# Shaping a minibinder against a DUF695 protein

The target is a DUF695 domain-containing protein from Bacteroidota.

Target sequence: MNQEKYAVDIDNTTQVYEFVSVGSKGAIQKLVQYTPLDENREFFNLGFGDKDPVSGKLNDLTVTNNGDTQKILATVADTVLHFTARYPDVWVFATGSTPARTRLYRMGITNHLNEIENKFEVLGLTNDGWQSFETGINYEAFLVKRKS

Starting binder sequence: MKEEIEKIIDSLSLYQKRALFASFYAAAKGGKEALKEIVERSPFLKELYKRLREVLIENGIKVPENPIQ

Predicted complex (target, then binder):
């Protein structure tokens, strides 16, 4: 990932990443949050969105567009690298809060696929199930895991 | 367990709930073997799957008739 990215603040569990998007809508606080989906912590959900200014919690239903989509995608990808370096044996499940947001993830993966596939097994979900990621296919969700 | 599952459910949009449900369904039906094994050995994931299914039905979304066993 050689794209410009935002600096992130990281919590003490290496599961919550905060940064500030600066653009056409001003300064917007963003969160990337890794939540275990199983008791053995083998499967995590990647959540991304705006930080609610009142509750401080992730709001992925109203993700404010600041005109910085590529910088955002690079930042989120960097958190995946950081998270999976700390927890190398886990699957990370990712989908956007909408089909449009999920298509942005597909674009980010496609643009950097050679670099990503050197380090990660990348799967995409279709109506027929999970398959290895291929460019030009619309997926409903993604799973990534560091290659051993 | 149930309180943690509801926190996960509440944190997801309806679209994300559908995608997560489909991901477990695909894994359980014999997709990637490693994913199937994770689902099969996790009572938490089985309960999460059941709750996702219930919520999708409550919201008028069609789900497969063959649930995870």
């Amino acid at each position: 990932m050689n794209q410009e990215k935002y600096a992130v603040d990281i919590d003490n569990t290496t599961q919550v990443y905060e940064f500030v998007s600066v653009g056409s809508k001003g300064a917007i606080q963003k969160l990337v949050q890794y939540t275990p989906l199983d008791e053995n912590r083998e499967f995590f959900n990647l959540g991304f969105g705006d930080k609610d200014p009142v509750s401080g919690k992730l709001n992925d239903l109203t993700v404010t567009n600041n005109g910085d989509t590529q910088k955002i995608l690079a930042t989120v990808a960097d958190t995946v690298l950081h998270f999976t370096a700390r927890y190398p044996d886990v699957w990370v499940f990712a989908t956007g809060s909408t089909p449009a947001r999920t298509r942005l993830y597909r674009m980010g993966i496609t643009n950097h696929l050679n670099e990503i596939e050197n380090k990660f097994e990348v799967l995409g979900l279709t109506n027929d199930g999970w398959q290895s990621f291929e460019t030009g296919i619309n997926y409903e969700a993604f799973l990534v895991k560091r290659k051993s | 367990m149930k309180e943690e599952i509801e926190k996960i459910i509440d944190s997801l949009s309806l679209y994300q709930k559908r995608a997560l449900f489909a991901s477990f369904y695909a894994a359980a039906k014999g997709g990637k073997e490693a994913l199937k094994e994770i689902v099969e050995r996790s009572p938490f994931l089985k309960e999460l799957y059941k709750r996702l299914r219930e919520v999708l039905i409550e919201n008028g979304i069609k789900v497969p008739e063959n649930p995870i066993q």

All structures and binding outcomes here are computed predictions, with no experimental measurement behind them.

## The binder's helices along the target's strands

The first step is A19->S in binder helix 2, where alanine rests against target T95. With this replacement, binding is predicted to weaken. No reliable bound position emerges, though a hydroxyl may be costly to bury where a methyl group fits. The starting design remains the parent sequence, the best design so far, on which the next step builds.

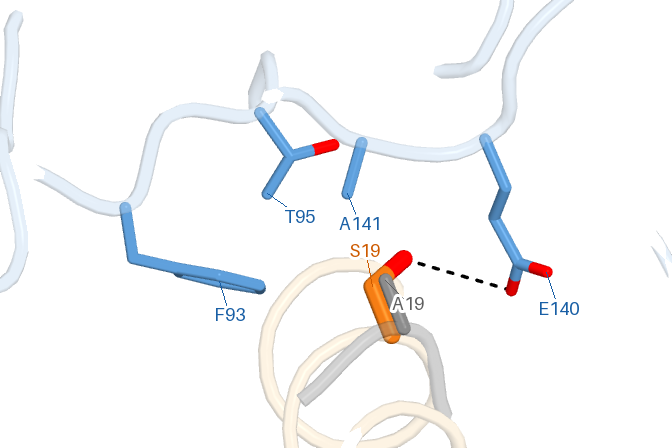
A19->S beside target F93, T95, E140 and A141, with the old side chain gray, the new one orange and target residues blue. Here and below, any dashes link polar atoms that lie close in one sampled model; the text counts only contacts that most of the models share.

Step 2 is L48->F in helix 4, where leucine only grazes target L37. Computationally, this binder compares very unfavorably with the parent sequence and is dropped. Its placement is uncertain, and so light a contact hardly explains the loss. Perhaps the ring disturbs the binder's own packing.

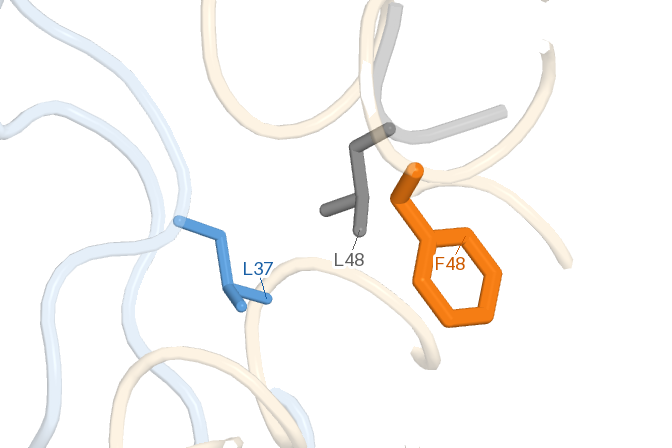
L48->F near target L37, with the variant laid onto the parent's pose.

Step 3 is A34->E in helix 3, where alanine has no lasting contact with the target. The predicted verdict is improved binding, and E34 enters the parent sequence. The glutamate lies against target W91, hydrogen-bonds to it and forms a salt bridge with target K145, while binder L35 and I38 gain contact with target F43. A longer, acidic side chain probably reaches partners that alanine cannot.

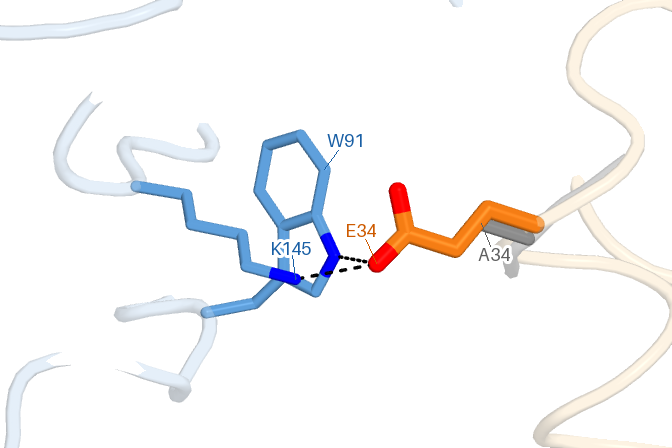
A34->E with target W91 and K145.

Step 4 is I38->M, one turn along helix 3, where isoleucine touches target E42 and F43. The replacement leaves modelled affinity about the same and is not kept. Methionine meets the same residues, although binder L35 loses target F43. Either hydrophobic shape seems adequate here.

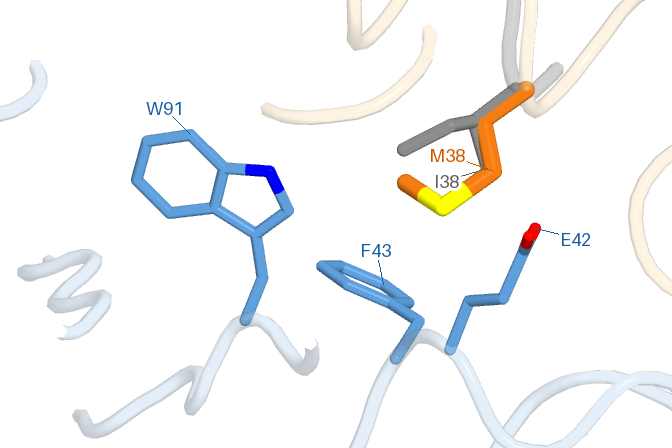
I38->M with target E42, F43 and W91.

Step 5 combines A19->Y/E34->L/S42->G/P43->A. In the parent, A19 touches target T95, E34 holds target W91 and K145, and loop residue S42 hydrogen-bonds to target E39, which binder P43 brushes. The set is expected to make a far looser binder and is discarded. The complex cannot be modelled with confidence. Crowding at position 19 and lost polar bonds are both plausible, but the replacements cannot be judged separately.

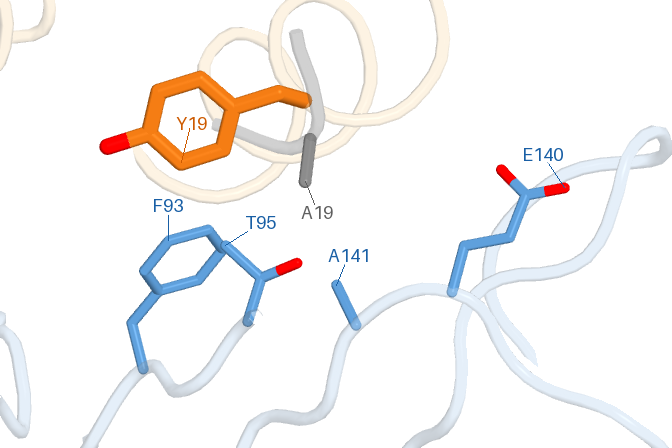
A19->Y with target F93, T95, E140 and A141.

## The target loop around S97

Step 6 is S13->I, in the loop before helix 2, where serine hydrogen-bonds to the backbone of target S97. When it is applied, predicted binding weakens, so serine stays. Isoleucine leans on target L61 and S97 but cannot make that bond, and binder Q16 loses contact with target G96. The added nonpolar contact apparently does not repay the lost hydroxyl.

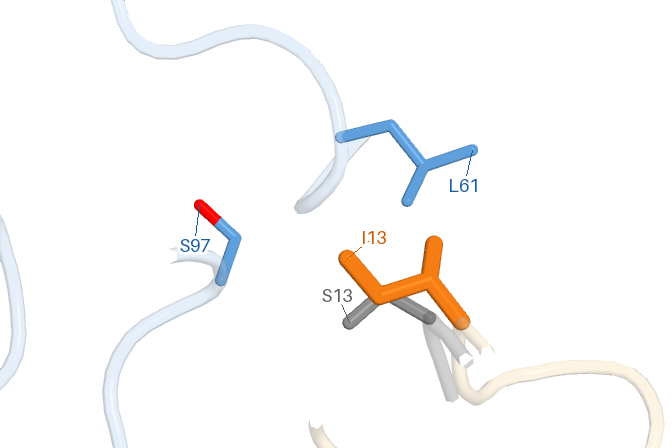
S13->I with target L61 and S97.

Step 7 is Q16->D in helix 2, where glutamine lies along target T95, G96 and S97. In the computation, the variant binds less well than the parent sequence and is set aside. Aspartate hydrogen-bonds to T95 and S97 but sits near target D60, and other binder residues lose contact with target G96 and F43. Repulsion between the acids probably outweighs the new bonds.

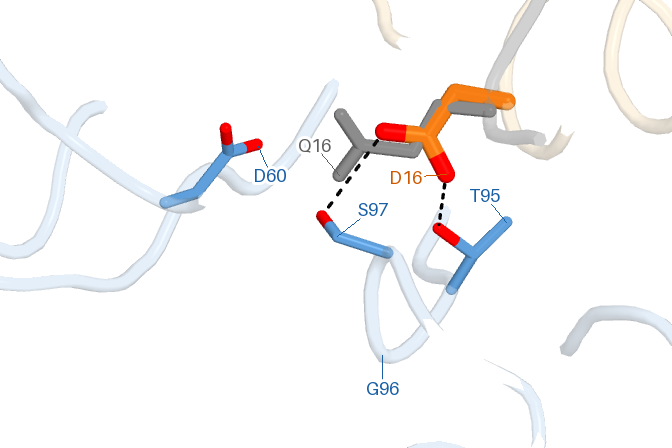
Q16->D with target D60, T95, G96 and S97.

## The target's aromatic face and L37 loop

Step 8 combines L12->I/L35->M/F44->Y/L45->G. Binder loop residue L12 skims target N45, and L35 nestles among target F43, W91, W130 and L143. In helix 4, F44 covers target L37, D38 and E39, while L45 meets target D38 and F43. The computed verdict is sharply reduced binding, and the parent sequence stands. No dependable complex emerges. Glycine removes a side chain and tends to loosen helices, but any of these replacements could contribute.

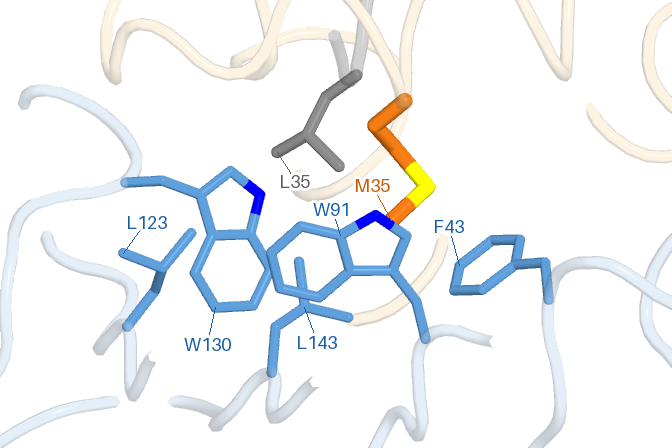
L35->M among target F43, W91, L123, W130 and L143.

Step 9 combines S23->P/E34->K/L35->A/R41->Y. Binder S23 rests on target F93 and W130, with a backbone hydrogen bond to the latter. Binder L35 sits on the same aromatic face, while E34 and R41 pair with target K145 and E42 respectively. Together the replacements severely compromise predicted affinity, and none is kept. The binder has no clear placement. Proline in helix 2, a smaller hydrophobic side chain and broken charge pairs are all possible causes.

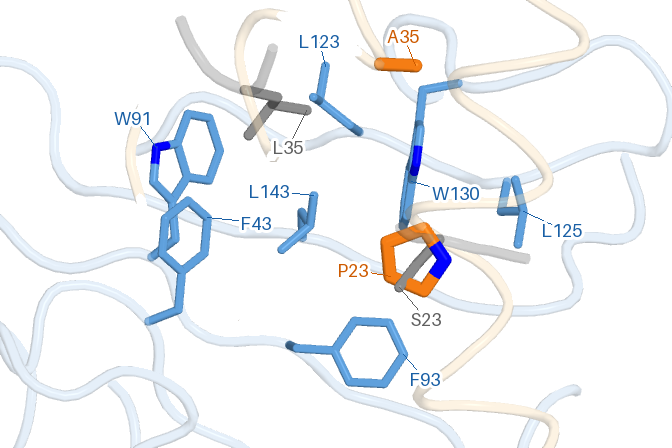
S23->P/L35->A with target F43, W91, F93, W130 and neighbors.

Step 10 is L48->I, at a leucine that now rests on target L37. This is predicted to make a much looser binder, so leucine stays. There is no trustworthy complex to inspect. Since both an isomer and the larger phenylalanine fare badly, this position probably depends on leucine's shape as well as its hydrophobicity.

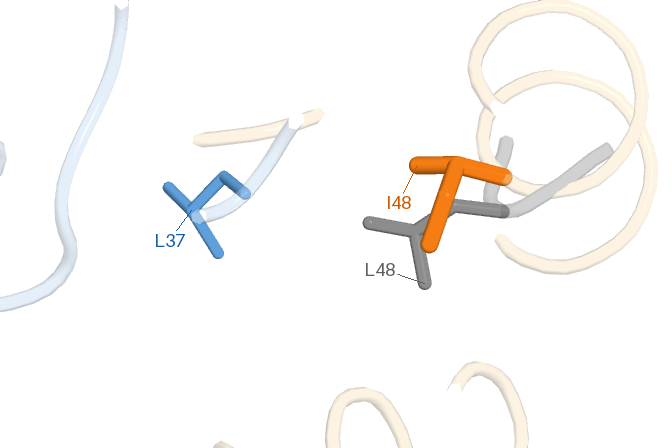
L48->I beside target L37.

Step 11 combines A27->S/K32->I/R41->K/F44->V. Binder A27 just reaches target W130, and loop residue K32 touches target W91 and L123 while pairing with E121. Binder R41 pairs with target E42, and F44 covers the target's L37 loop. With this set, modelled binding weakens greatly, and the parent sequence is retained. The bound arrangement is unresolved, and the loss cannot be assigned to one replacement.

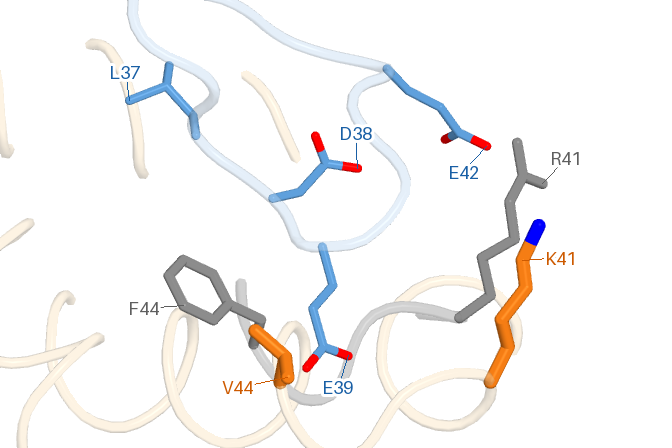
R41->K/F44->V with target L37, D38, E39 and E42.

Step 12 is F44->Q alone, replacing the ring that lies over target L37, D38 and E39. Computationally, this binder falls far below the parent sequence and is dropped. No convincing binding mode appears. A polar amide is probably a poor cover for the nonpolar side chain of L37.

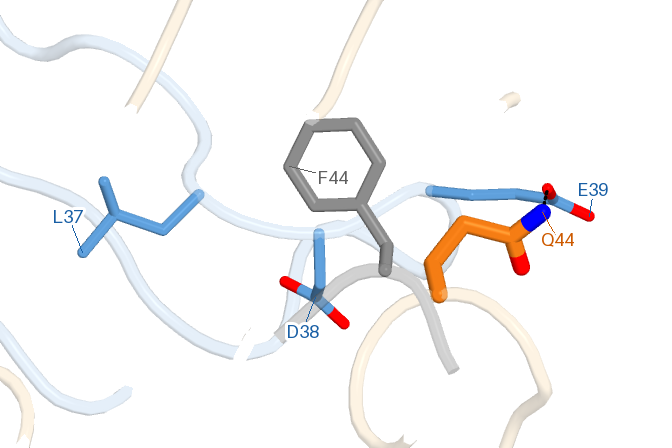
F44->Q with target L37, D38 and E39.

## The target segment from T95 to T102

Step 13 is Y15->W in helix 2. Tyrosine lies along target G96 through P99 and hydrogen-bonds to target T102 and the E140 backbone. The predicted verdict is greatly improved binding, and W15 joins the parent sequence.

Tryptophan keeps the T102 bond, trades the E140 bond for bonds to target T95 and the G96 backbone, and presses against target S97, T98, P99, T102 and E140. Nearby, binder S13 settles against S97 and binder Q16 bonds to the T95 backbone, although binder F44 loses target E39. A broad side chain with an NH donor seems to suit this stretch of hydroxyls and backbone carbonyls.

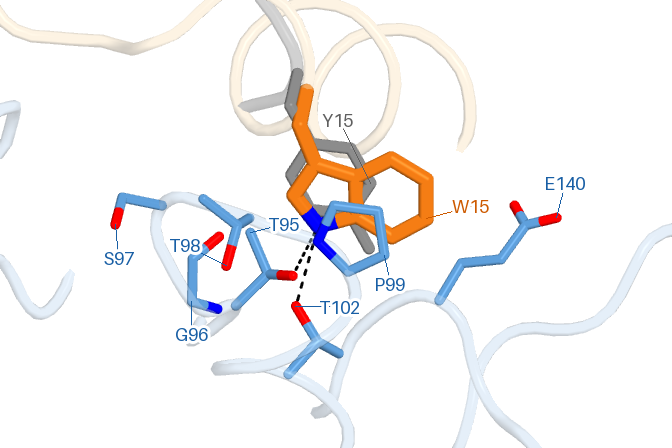
Y15->W with target T95 through P99, T102 and E140.

## The target's acidic loop and other polar contacts

Step 14 is F44->H, where phenylalanine now touches target L37. The replacement lowers modelled affinity and is not kept. Histidine hydrogen-bonds to the L37 backbone and touches target E39, but no longer packs against L37, and binder W15 loses its bond to target G96. As with glutamine, polarity seems a poor exchange for nonpolar contact.

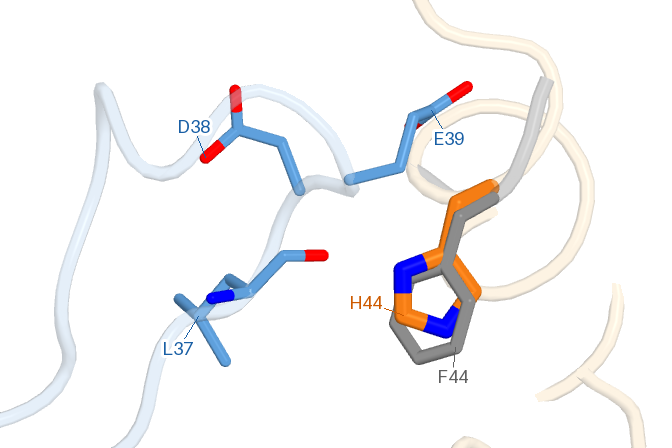
F44->H with target L37, D38 and E39.

Step 15 combines K32->H/P43->Q/F44->M/K50->H. Binder K32 touches target W91 and L123 and pairs with E121. In helix 4, P43 grazes target E39, F44 rests on target L37, and K50 has no regular partner on the target. The set is expected to make a tighter binder, and the whole of it enters the parent sequence.

Binder H32 keeps W91 and hydrogen-bonds to E121, while H50 still makes no steady contact. M44 spreads over target L37, D38 and E39, and the backbones of binder Q43 and M44 both bond to E39. Removing proline frees a backbone NH, and methionine preserves nonpolar cover. Both may help, but neither is tested alone.

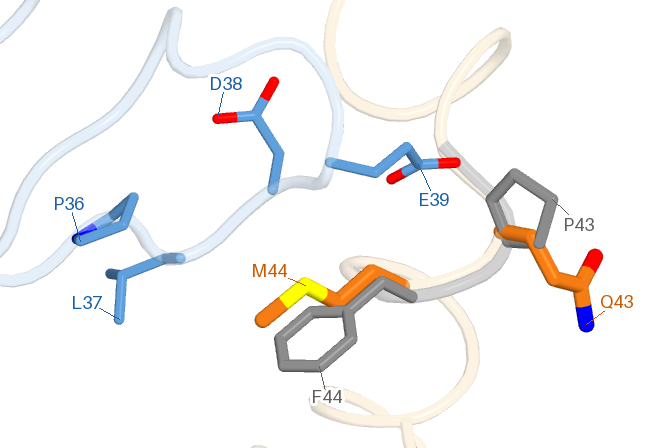
P43->Q/F44->M with target P36, L37, D38 and E39.

Step 16 is W15->R. Tryptophan bonds to target T95, G96 and T102 and lies against target S97 through P99 and E140. With arginine in place, predicted binding persists about unchanged, and W15 stays. Arginine bonds to the same partners and touches target T98, P99 and T102, suggesting that reach and hydrogen-bond donation matter more here than an aromatic ring.

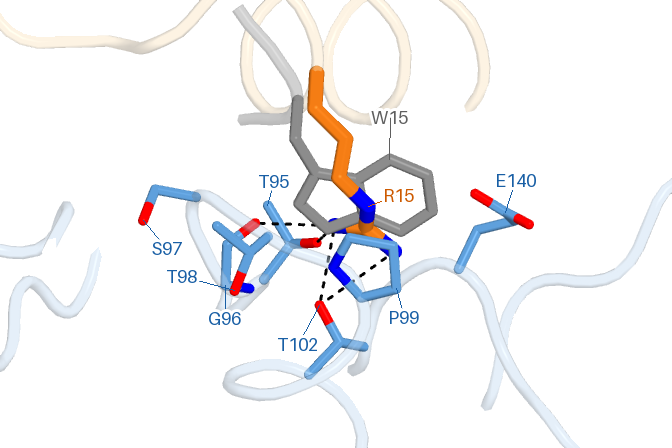
W15->R with target T95 through P99, T102 and E140.

Step 17 is I38->L, where isoleucine now touches target E42. Computationally, the variant binds comparably to the parent sequence, which is retained. Leucine contacts target F43 instead, and binder E34 comes near the like charge of target E121. As with methionine, the position appears tolerant of different hydrophobic shapes.

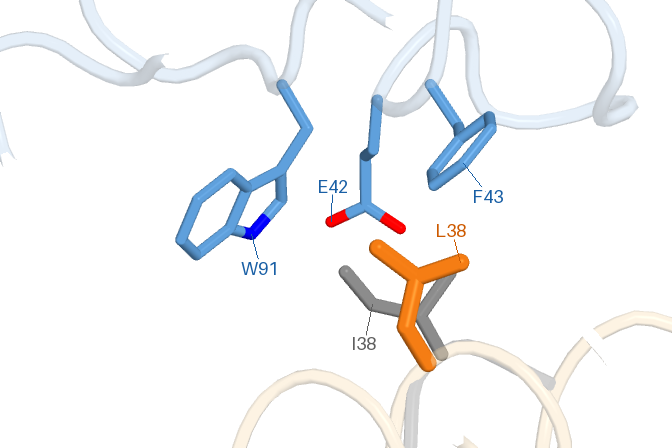
I38->L with target E42, F43 and W91.

Step 18 is Q43->E, at a glutamine whose backbone bonds to target E39. The computed verdict is essentially unchanged binding, and Q43 stays. Glutamate keeps that bond, which probably explains why the side chain's new charge matters little.

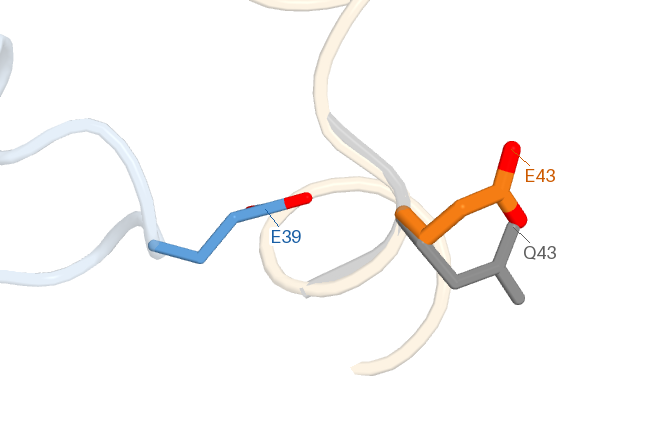
Q43->E beside target E39.

## The whole interface

The best design comes from step 15 and carries Y15->W/K32->H/A34->E/P43->Q/F44->M/K50->H. It is predicted to bind far better than the start, with a confidently modelled interface.

Final binder sequence: MKEEIEKIIDSLSLWQKRALFASFYAAAKGGHEELKEIVERSQMLKELYHRLREVLIENGIKVPENPIQ

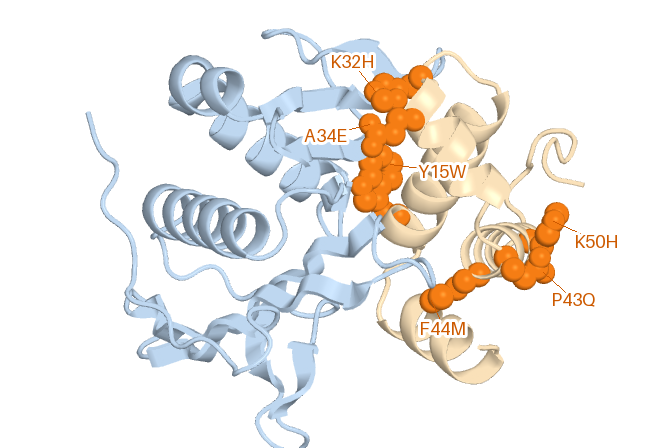
The final complex, with the target pale blue, the binder pale orange and side chains that differ from the start as orange spheres.

Along target T95 to T102, the predictions favor a large hydrogen-bond donor at binder position 15, either tryptophan or arginine, supported by serine at 13, neutral glutamine at 16 and small alanine at 19. On the aromatic face, they favor glutamate at binder position 34, reaching target W91 and K145. Binder S23 and L35 also rest on that face, and H32 and R41 meet target E121 and E42, though these positions change only in groups.

At the target's L37 loop, the predictions favor leucine at binder position 48 and a nonpolar phenylalanine or methionine at 44, probably helped by backbone NH groups at 43 and 44 that reach target E39. Binder position 38 accepts isoleucine, leucine or methionine, and 43 accepts glutamine or glutamate. The predictions argue against isoleucine at 13, aspartate at 16 near target D60, serine at 19, glutamine or histidine at 44, and an aromatic or beta-branched side chain at 48.